# Single and paired changes in a minibinder against a Streptomyces ATP/GTP-binding protein

The surface covered by this binder consists of a short strand, several loops and the C-terminal stretch of the target sequence, which may be one domain of a Streptomyces ATP/GTP-binding protein. It mixes hydrophobic side chains with positive charges and accessible backbone.

Target sequence: MDPTVVAQQAVDKMKLVGPKVASPRANAKYVVGVPMWLWVTPSATTFGPNSTTASAGGVTVTATAKVSKIVWSTGDGEKVVCNGPGTPFTSTRKGLESPDCGHIYQTASTQEPGAKFHLSAVSYWNVTWQANTGEQGQIPTTRETDVAFTVGELQAVGD

Starting minibinder, 64 residues: GGKELVERYKDITTPQGIIFNMLKEKAKTASDEQIDEMLEGFPQFFSDKELEEIRKYFQEELKN

Predicted starting complex, target first:
């Protein structure tokens, strides 16, 4: 049995999925020029760490996986690379901008399909594995979560 | 009411203090509909309960 096949079986057992985006929230309204805090809720299947063992044909592989970065395509043509899960907002934190993962929209979403920005958060998983046969390797992989929301001007014309 | 909110958000080094006081100045010349609309834009900084309290203050007390 090829250890790389068993390694892929171990990864499949992890059931890795896209990041659990806590901010921005789907279908919420945000404001041009106001800093947005980008962050996710970590777990074994959305961020890691995760570890799983698989066996076939006398070959046993242990695989470990953890997200190394999230690439946020913010829907306005910009990308933000964050090397961690971001910082959750709390009311007692000083400063308007996220300390490690944020974005400021310069334009409203009015010209976008559905009048919303469509953000993608792509998690980059580092997966390493080692077989009882002595072989080891890596399986880089990605998972994606999509979120859509409105960004408007604070003085947008209403009724 | 309004005295409690002014005290609660007096610290302009926090996001809630910064945003509340900026919105308060805009609300002085805003219609009730404009107040509703602008408060929709800040769900990352205020809970629904906090936004309801701020809305009532702006619409019922601030402009009088």
């Amino acid at each position: 049995m090829d250890p790389t096949v068993v390694a892929q079986q171990a990864v499949d057992k992890m059931k890795l999925v896209g990041p659990k985006v806590a901010s921005p929230r789907a279908n919420a309204k945000y404001v041009v020029g106001v800093p947005m805090w980008l962050w996710v809720t970590p777990s074994a299947t959305t961020f890691g760490p995760n570890s799983t063992t698989a066996s076939a044909g006398g070959v046993t592989v242990t695989a470990t996986a953890k997200v190394s970065k999230i690439v946020w395509s913010t829907g306005d043509g910009e990308k933000v690379v964050c090397n961690g899960p971001g910082t959750p907002f709390t009311s007692t934190r000083k400063g308007l901008e996220s300390p490690d993962c944020g974005h400021i929209y310069q334009t409203a979403s009015t010209q976008e399909p559905g009048a919303k920005f469509h953000l993608s958060a792509v998690s980059y998983w580092n997966v390493t594995w080692q077989a009882n046969t002595g072989e080891q390797g890596q399986i880089p992989t990605t998972r994606e979560t999509d979120v859509a929301f409105t960004v408007g001007e604070l003085q947008a014309v209403g009724d | 009411g309004g005295k409690e909110l002014v005290e609660r958000y007096k610290d302009i080094t926090t996001p809630q203090g910064i945003i509340f006081n900026m919105l308060k100045e805009k609300a002085k010349t805003a219609s009730d509909e404009q107040i509703d609309e602008m408060l929709e834009g800040f769900p990352q900084f205020f809970s629904d309960k906090e936004l309801e309290e701020i809305r009532k203050y702006f619409q019922e007390e601030l402009k009088n």

Every structure here, and every gain, loss or tie, is a computational estimate rather than a measurement. Each variant is built on and compared with the baseline, the best design up to that point.

## A30W

Binder Ala30, in the loop after helix 2, has no steady contact with the target. With tryptophan here, the modelled interaction gets stronger. Trp30 packs against target Leu154 and Gln155 and hydrogen-bonds to the Gln155 backbone, while binder Thr29 and Gln34 gain contacts with target Gly158. The large ring probably helps secure the target's tail. A30W enters the baseline.

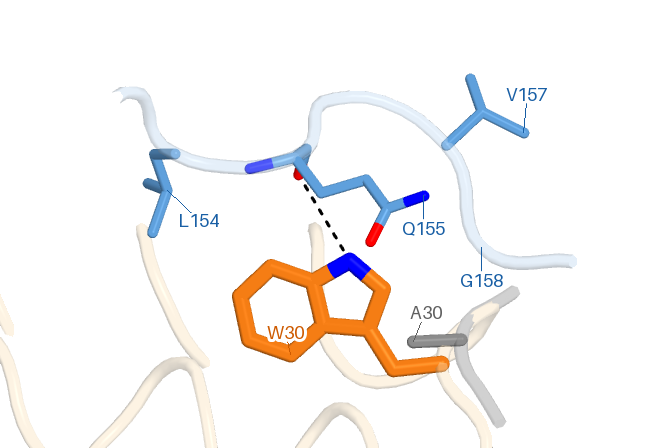
A30W near target Leu154, Gln155 and Gly158, with the old side chain gray, the new one orange and target residues blue. Each close-up shows one of several predicted models, with close polar atoms joined by dashes; the description keeps to bonds found in a majority of the models.

## I18Y and L23Y

In helix 2, binder Ile18 rests on target Leu96, and binder Leu23 on target Leu154. The double tyrosine variant ranks far lower and has no reliable pose. The rings may be too bulky, but either change could be responsible.

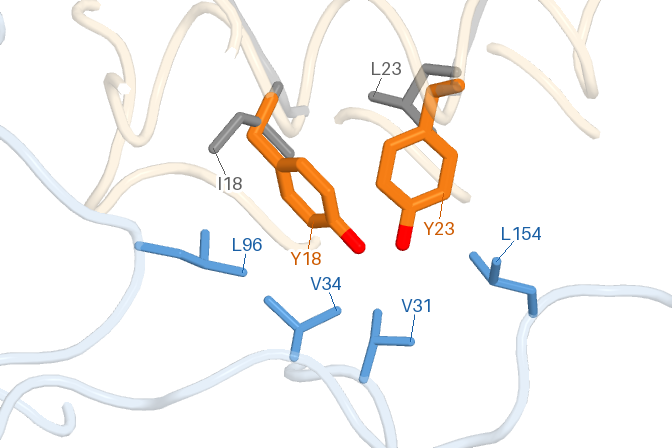
I18Y and L23Y with target Val31, Val34, Leu96 and Leu154.

## Q16Y

Binder Gln16, also in helix 2, lies against target Ser91. Tyrosine underperforms badly in silico, leaving the binder's placement uncertain. A rigid ring may fit this loop less easily than a flexible amide.

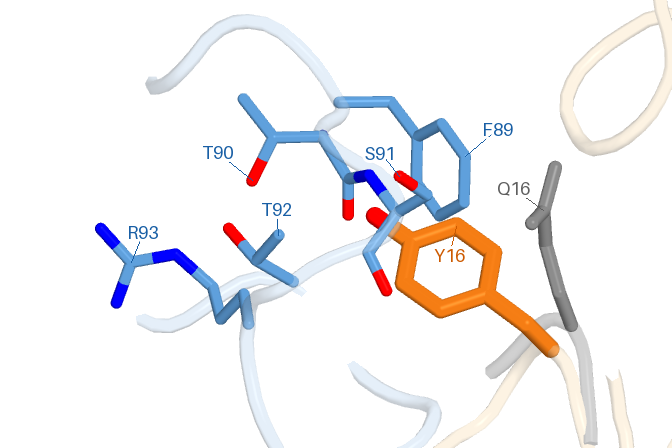
Q16Y laid onto the baseline pose, near target Phe89, Ser91 and Arg93.

## P15E

Binder Pro15, early in helix 2, contacts target Phe89, Gly95 and Leu96. Glutamate makes the modelled interaction much weaker, and no convincing pose emerges. Burying a charge among these nonpolar residues is probably costly.

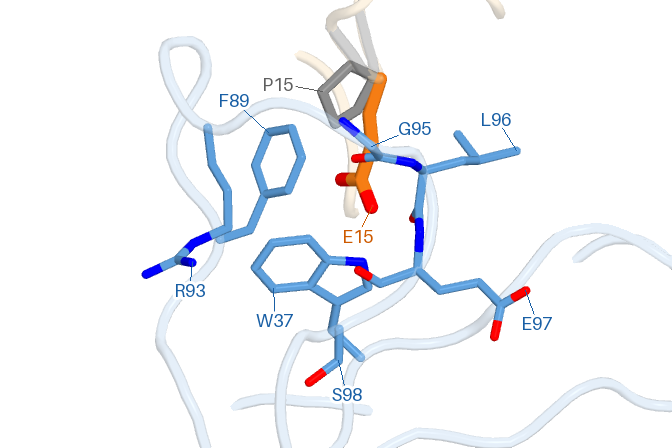
P15E laid onto the baseline pose, near target Phe89, Gly95 and Leu96.

## I18V

This change shortens binder Ile18, which touches target Leu96, by one carbon. The variant ranks far lower. Val18 makes no steady contact, and binder Gln34 stops packing on target Gly158. Together with the tyrosine variant, this suggests that isoleucine's size suits the site.

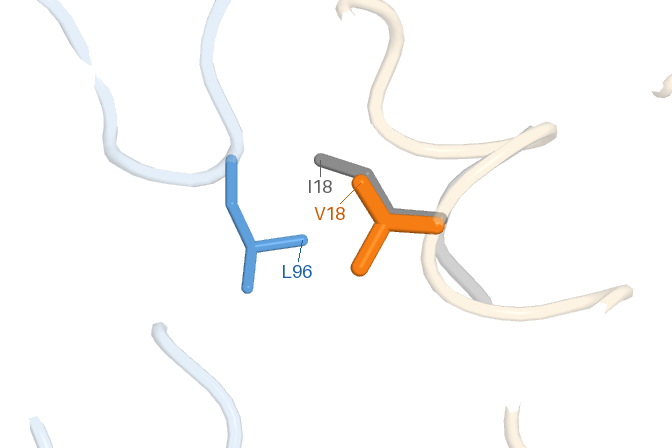
I18V beside target Leu96.

## F45W

Binder Phe45, in the loop after helix 3, sits among target Val34, Phe89 and Leu96. Replacing it with tryptophan greatly weakens the modelled interaction. No dependable pose is found, perhaps because the double ring exceeds the available space.

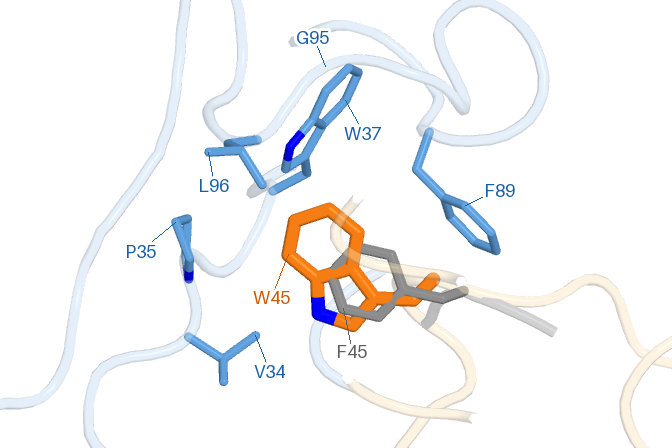
F45W among target Val34, Trp37, Phe89 and Leu96.

## K26Q

Binder Lys26, in helix 2, packs against target Leu154. The glutamine variant falls far down the ranking, without a trustworthy pose. Lysine's long hydrocarbon stem may cover leucine better, although losing the charge could also matter.

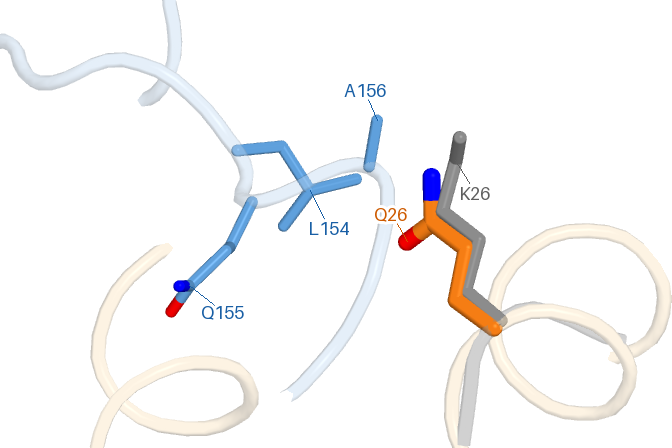
K26Q laid onto the baseline pose, near target Leu154, Gln155 and Ala156.

## F45Y

Here binder Phe45 gains a hydroxyl amid its target neighbours Val34, Phe89 and Leu96. The variant underperforms by a wide margin in silico and cannot be placed with confidence. The extra length or polarity may disturb this hydrophobic site.

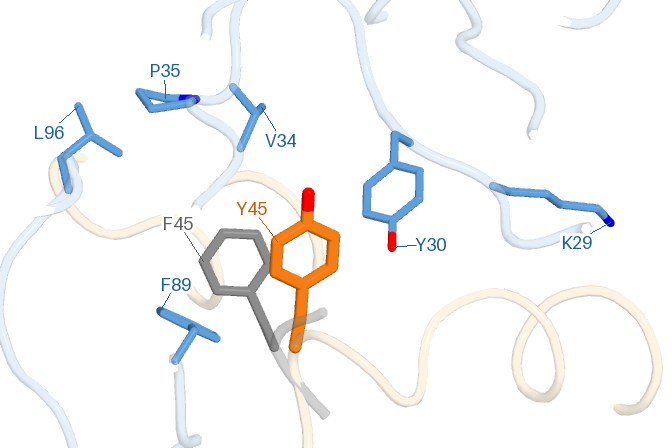
F45Y near target Val34, Pro35, Phe89 and Leu96.

## E40D

Binder Glu40, in helix 3, forms a salt bridge with target Lys29. With the shorter aspartate, the modelled interaction gets weaker. The bridge survives, but binder Gln34 loses target Gly158 and Asp159, and binder Gln44 stops packing on target Trp37. Keeping the bridge with less reach may shift the binder.

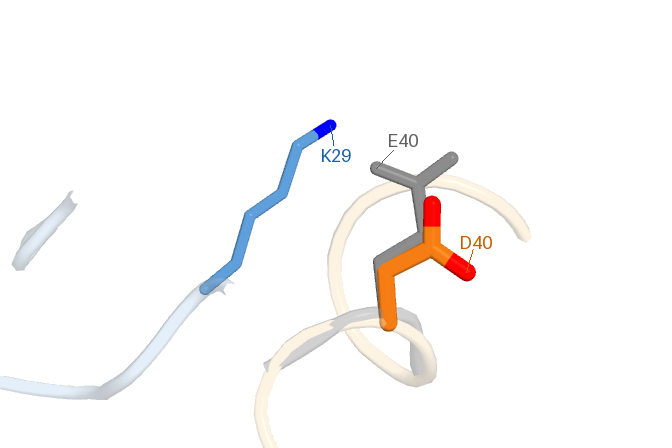
E40D beside target Lys29.

## E37D and G41S

In helix 3, binder Glu37 forms a salt bridge with target Lys29, while binder Gly41 only grazes target Lys29, Tyr30 and Val31. Changed to aspartate and serine, the design ranks far lower and lacks a reliable pose. Serine may crowd the strand, but this pair cannot separate the two effects.

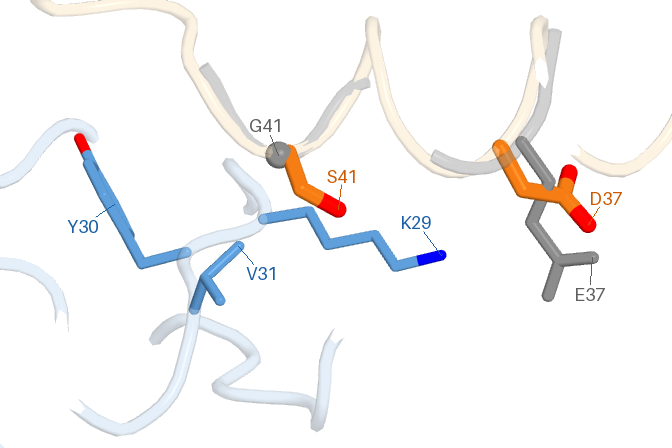
G41S and E37D laid onto the baseline pose, near target Lys29, Tyr30 and Val31.

## W30T and F45Y

Binder Trp30 engages target Leu154 and Gln155, and binder Phe45 contacts target Val34, Phe89 and Leu96. With threonine and tyrosine in their places, the modelled interaction is much weaker.

This time Tyr45 has a pose, keeping those neighbours and hydrogen-bonding to the backbone of target Pro35. Thr30 has no steady contact, and binder Thr29 and Gln34 release the target's tail, although binder Lys26 gains a hydrogen bond there. Both changes may contribute, since F45Y alone also ranks far lower.

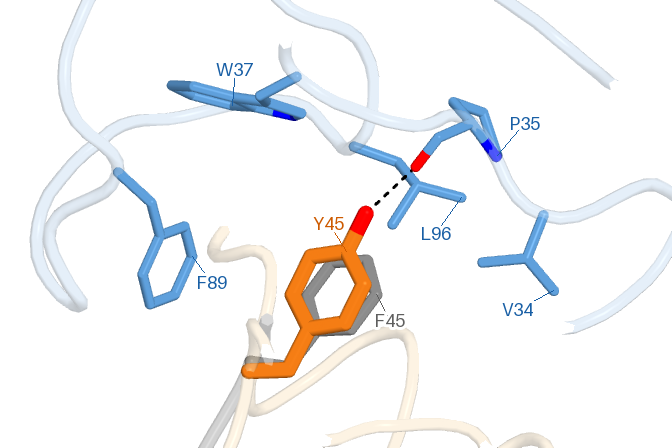
F45Y, from the paired variant, with target Val34, Pro35, Phe89 and Leu96.

## G41I

Binder Gly41, only lightly touching target Lys29, Tyr30 and Val31, now becomes isoleucine. The variant underperforms severely in silico. Ile41 packs on all three, but binder Leu23, Thr29 and Trp30 each lose a contact with the target's tail. A side chain here may wedge the partners apart, which would also fit the serine variant.

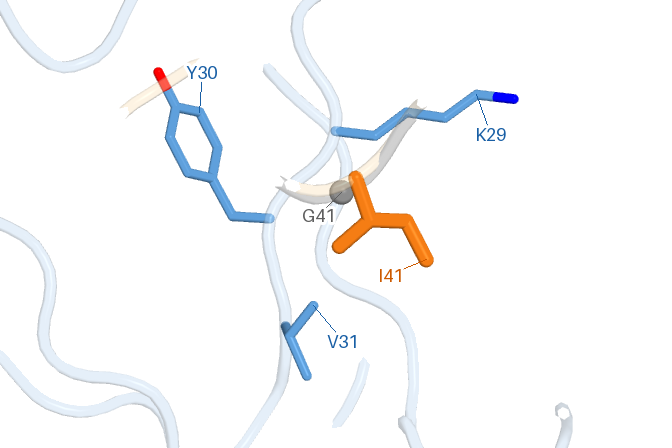
G41I against target Lys29, Tyr30 and Val31.

## Q34H

Binder Gln34, in helix 3, packs on target Gly158 and hydrogen-bonds to the backbone of target Asp159. Histidine ranks far lower. It hydrogen-bonds to target Gln155 and packs on Gln155 and Asp159, while binder Thr29 loses its bond to target Gly158. The tail may be displaced, though these contacts hardly explain so large a drop.

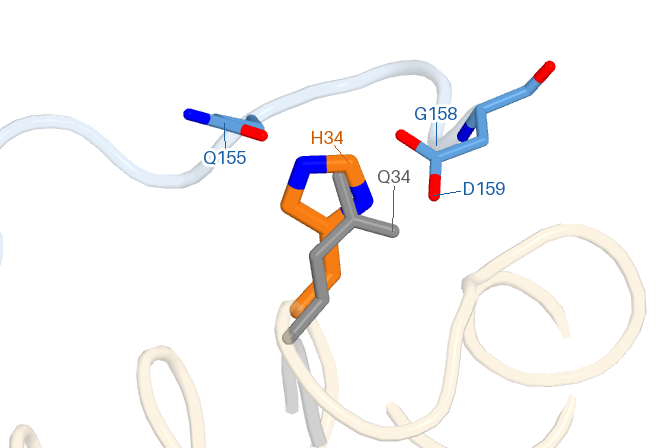
Q34H with target Gln155, Gly158 and Asp159.

## P15A

Alanine replaces binder Pro15 against target Phe89, Gly95 and Leu96. This variant outperforms the baseline in silico. Ala15 still packs on Phe89 and Leu96. Binder Gln44 trades packing on target Trp37 for target Tyr30, and binder Gln34 loses its bond to target Asp159. A small, uncharged residue may let the helix settle more comfortably. The baseline now carries A30W and P15A.

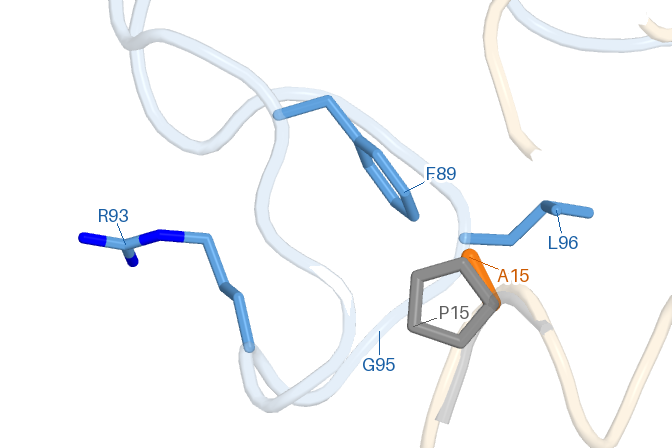
P15A near target Phe89, Gly95 and Leu96.

## E37D and P43H

In this baseline, binder Glu37 has no steady contact, and binder Pro43, in the loop after helix 3, just brushes target Arg25, Ala28, Lys29 and Tyr30. With aspartate and histidine, the modelled interaction gets stronger.

His43 packs on target Arg25, Ala28 and Tyr30 and hydrogen-bonds to Arg25 and the Lys29 backbone. Asp37 makes a backbone hydrogen bond with target Lys29, and binder Phe45 gains target Trp37. Histidine's polar ring seems well suited to this mixed surface, but neither change is tested alone. Both join the baseline.

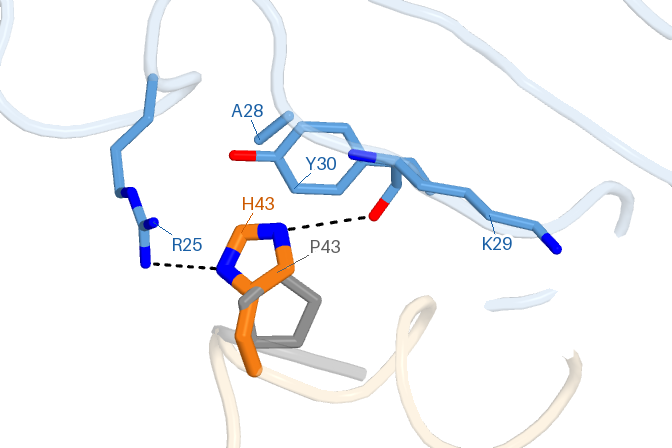
P43H, from the paired variant, with target Arg25, Ala28, Lys29 and Tyr30.

## H43L

Binder His43 packs on target Arg25, Ala28 and Tyr30 and hydrogen-bonds to target Arg25 and Lys29. Leucine sends the design far lower in the ranking, with no credible pose. Its side chain cannot form hydrogen bonds, suggesting that bulk alone is insufficient here.

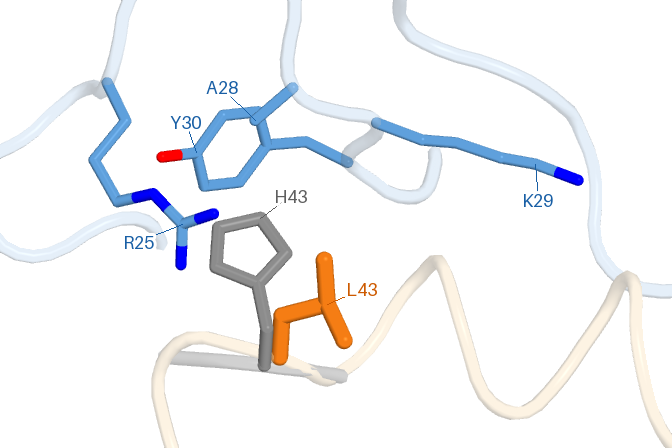
H43L laid onto the baseline pose, near target Arg25, Ala28, Lys29 and Tyr30.

## T29S

Binder Thr29, at the end of helix 2, hydrogen-bonds to the backbone of target Gly158. Serine leaves the modelled interaction essentially unchanged. Ser29 only skims target Val157 and Gly158, while binder Ala15 gains a backbone bond with target Gly95. The lost bond appears dispensable or compensated, and the baseline keeps threonine.

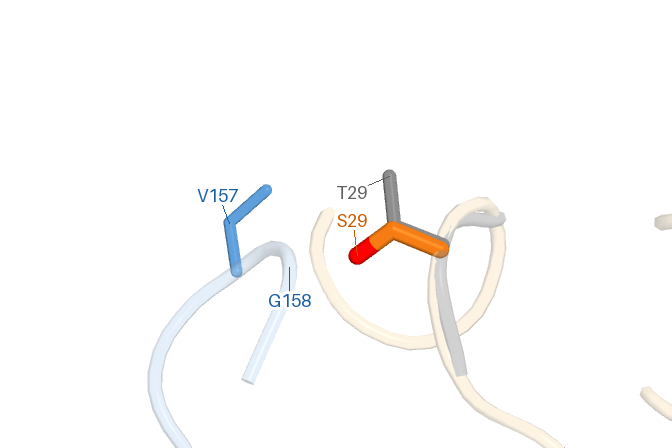
T29S near target Val157 and Gly158.

## Q34I

In the current baseline, binder Gln34 packs on target Gln155 and Gly158 and hydrogen-bonds to the backbone of target Asp159. Isoleucine ranks about level with it. Ile34 retains only the Gln155 contact, so glutamine's hydrogen bond seems optional and its loss is unlikely to explain the histidine result. Gln34 stays.

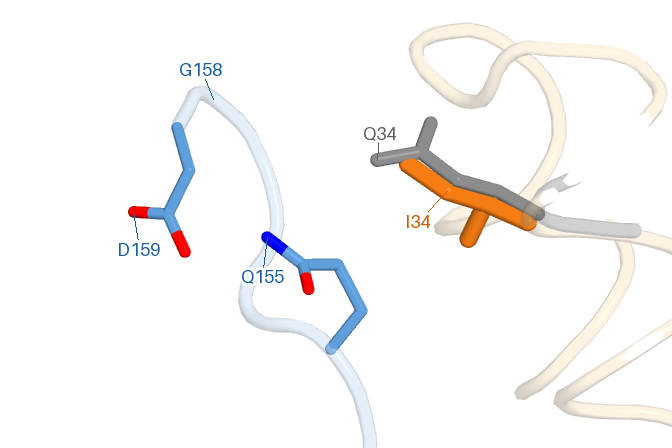
Q34I with target Gln155, Gly158 and Asp159.

## F45L

Binder Phe45 now contacts target Val34, Trp37 and Phe89. Leucine makes the modelled interaction far weaker. It reaches only Phe89, probably underfilling a site that also disfavors larger rings.

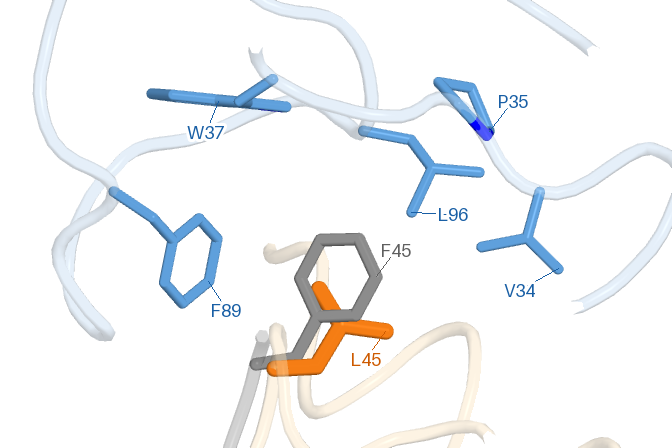
F45L among target Val34, Trp37, Phe89 and Leu96.

## The resulting design

The best design combines P15A, A30W, E37D and P43H. It ranks far higher than the start, and its interface is predicted with confidence.

Final sequence: GGKELVERYKDITTAQGIIFNMLKEKAKTWSDEQIDDMLEGFHQFFSDKELEEIRKYFQEELKN

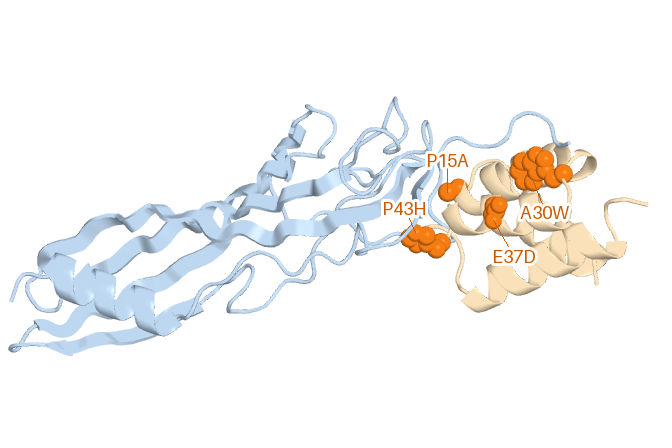
The final complex, with the target pale blue, the binder pale orange and side chains that differ from the start as orange spheres.

## What this target wants from a binder

Around target Phe89 and Leu96, the predictions favor closely fitted nonpolar residues: small Ala15, Ile18 rather than valine, and Phe45 rather than tryptophan, tyrosine or leucine. They disfavor glutamate at binder position 15 and tyrosine in place of Gln16.

At target Leu154 and Gln155, they favor broad packing from binder Trp30, supported by Leu23 and the long Lys26. Binder Met22, Met38 and Phe42 also contact Leu154, though their roles are untested. Hydrogen bonds to the tail's tip appear less important: binder position 29 tolerates serine, and position 34 accepts isoleucine but not histidine.

Beside target Arg25 and the Lys29–Val31 strand, the predictions favor a ring that can hydrogen-bond, His43, introduced together with Asp37. They also prefer the reach of binder Glu40 and the absence of a side chain at Gly41, where added bulk brings local packing but costs contacts elsewhere.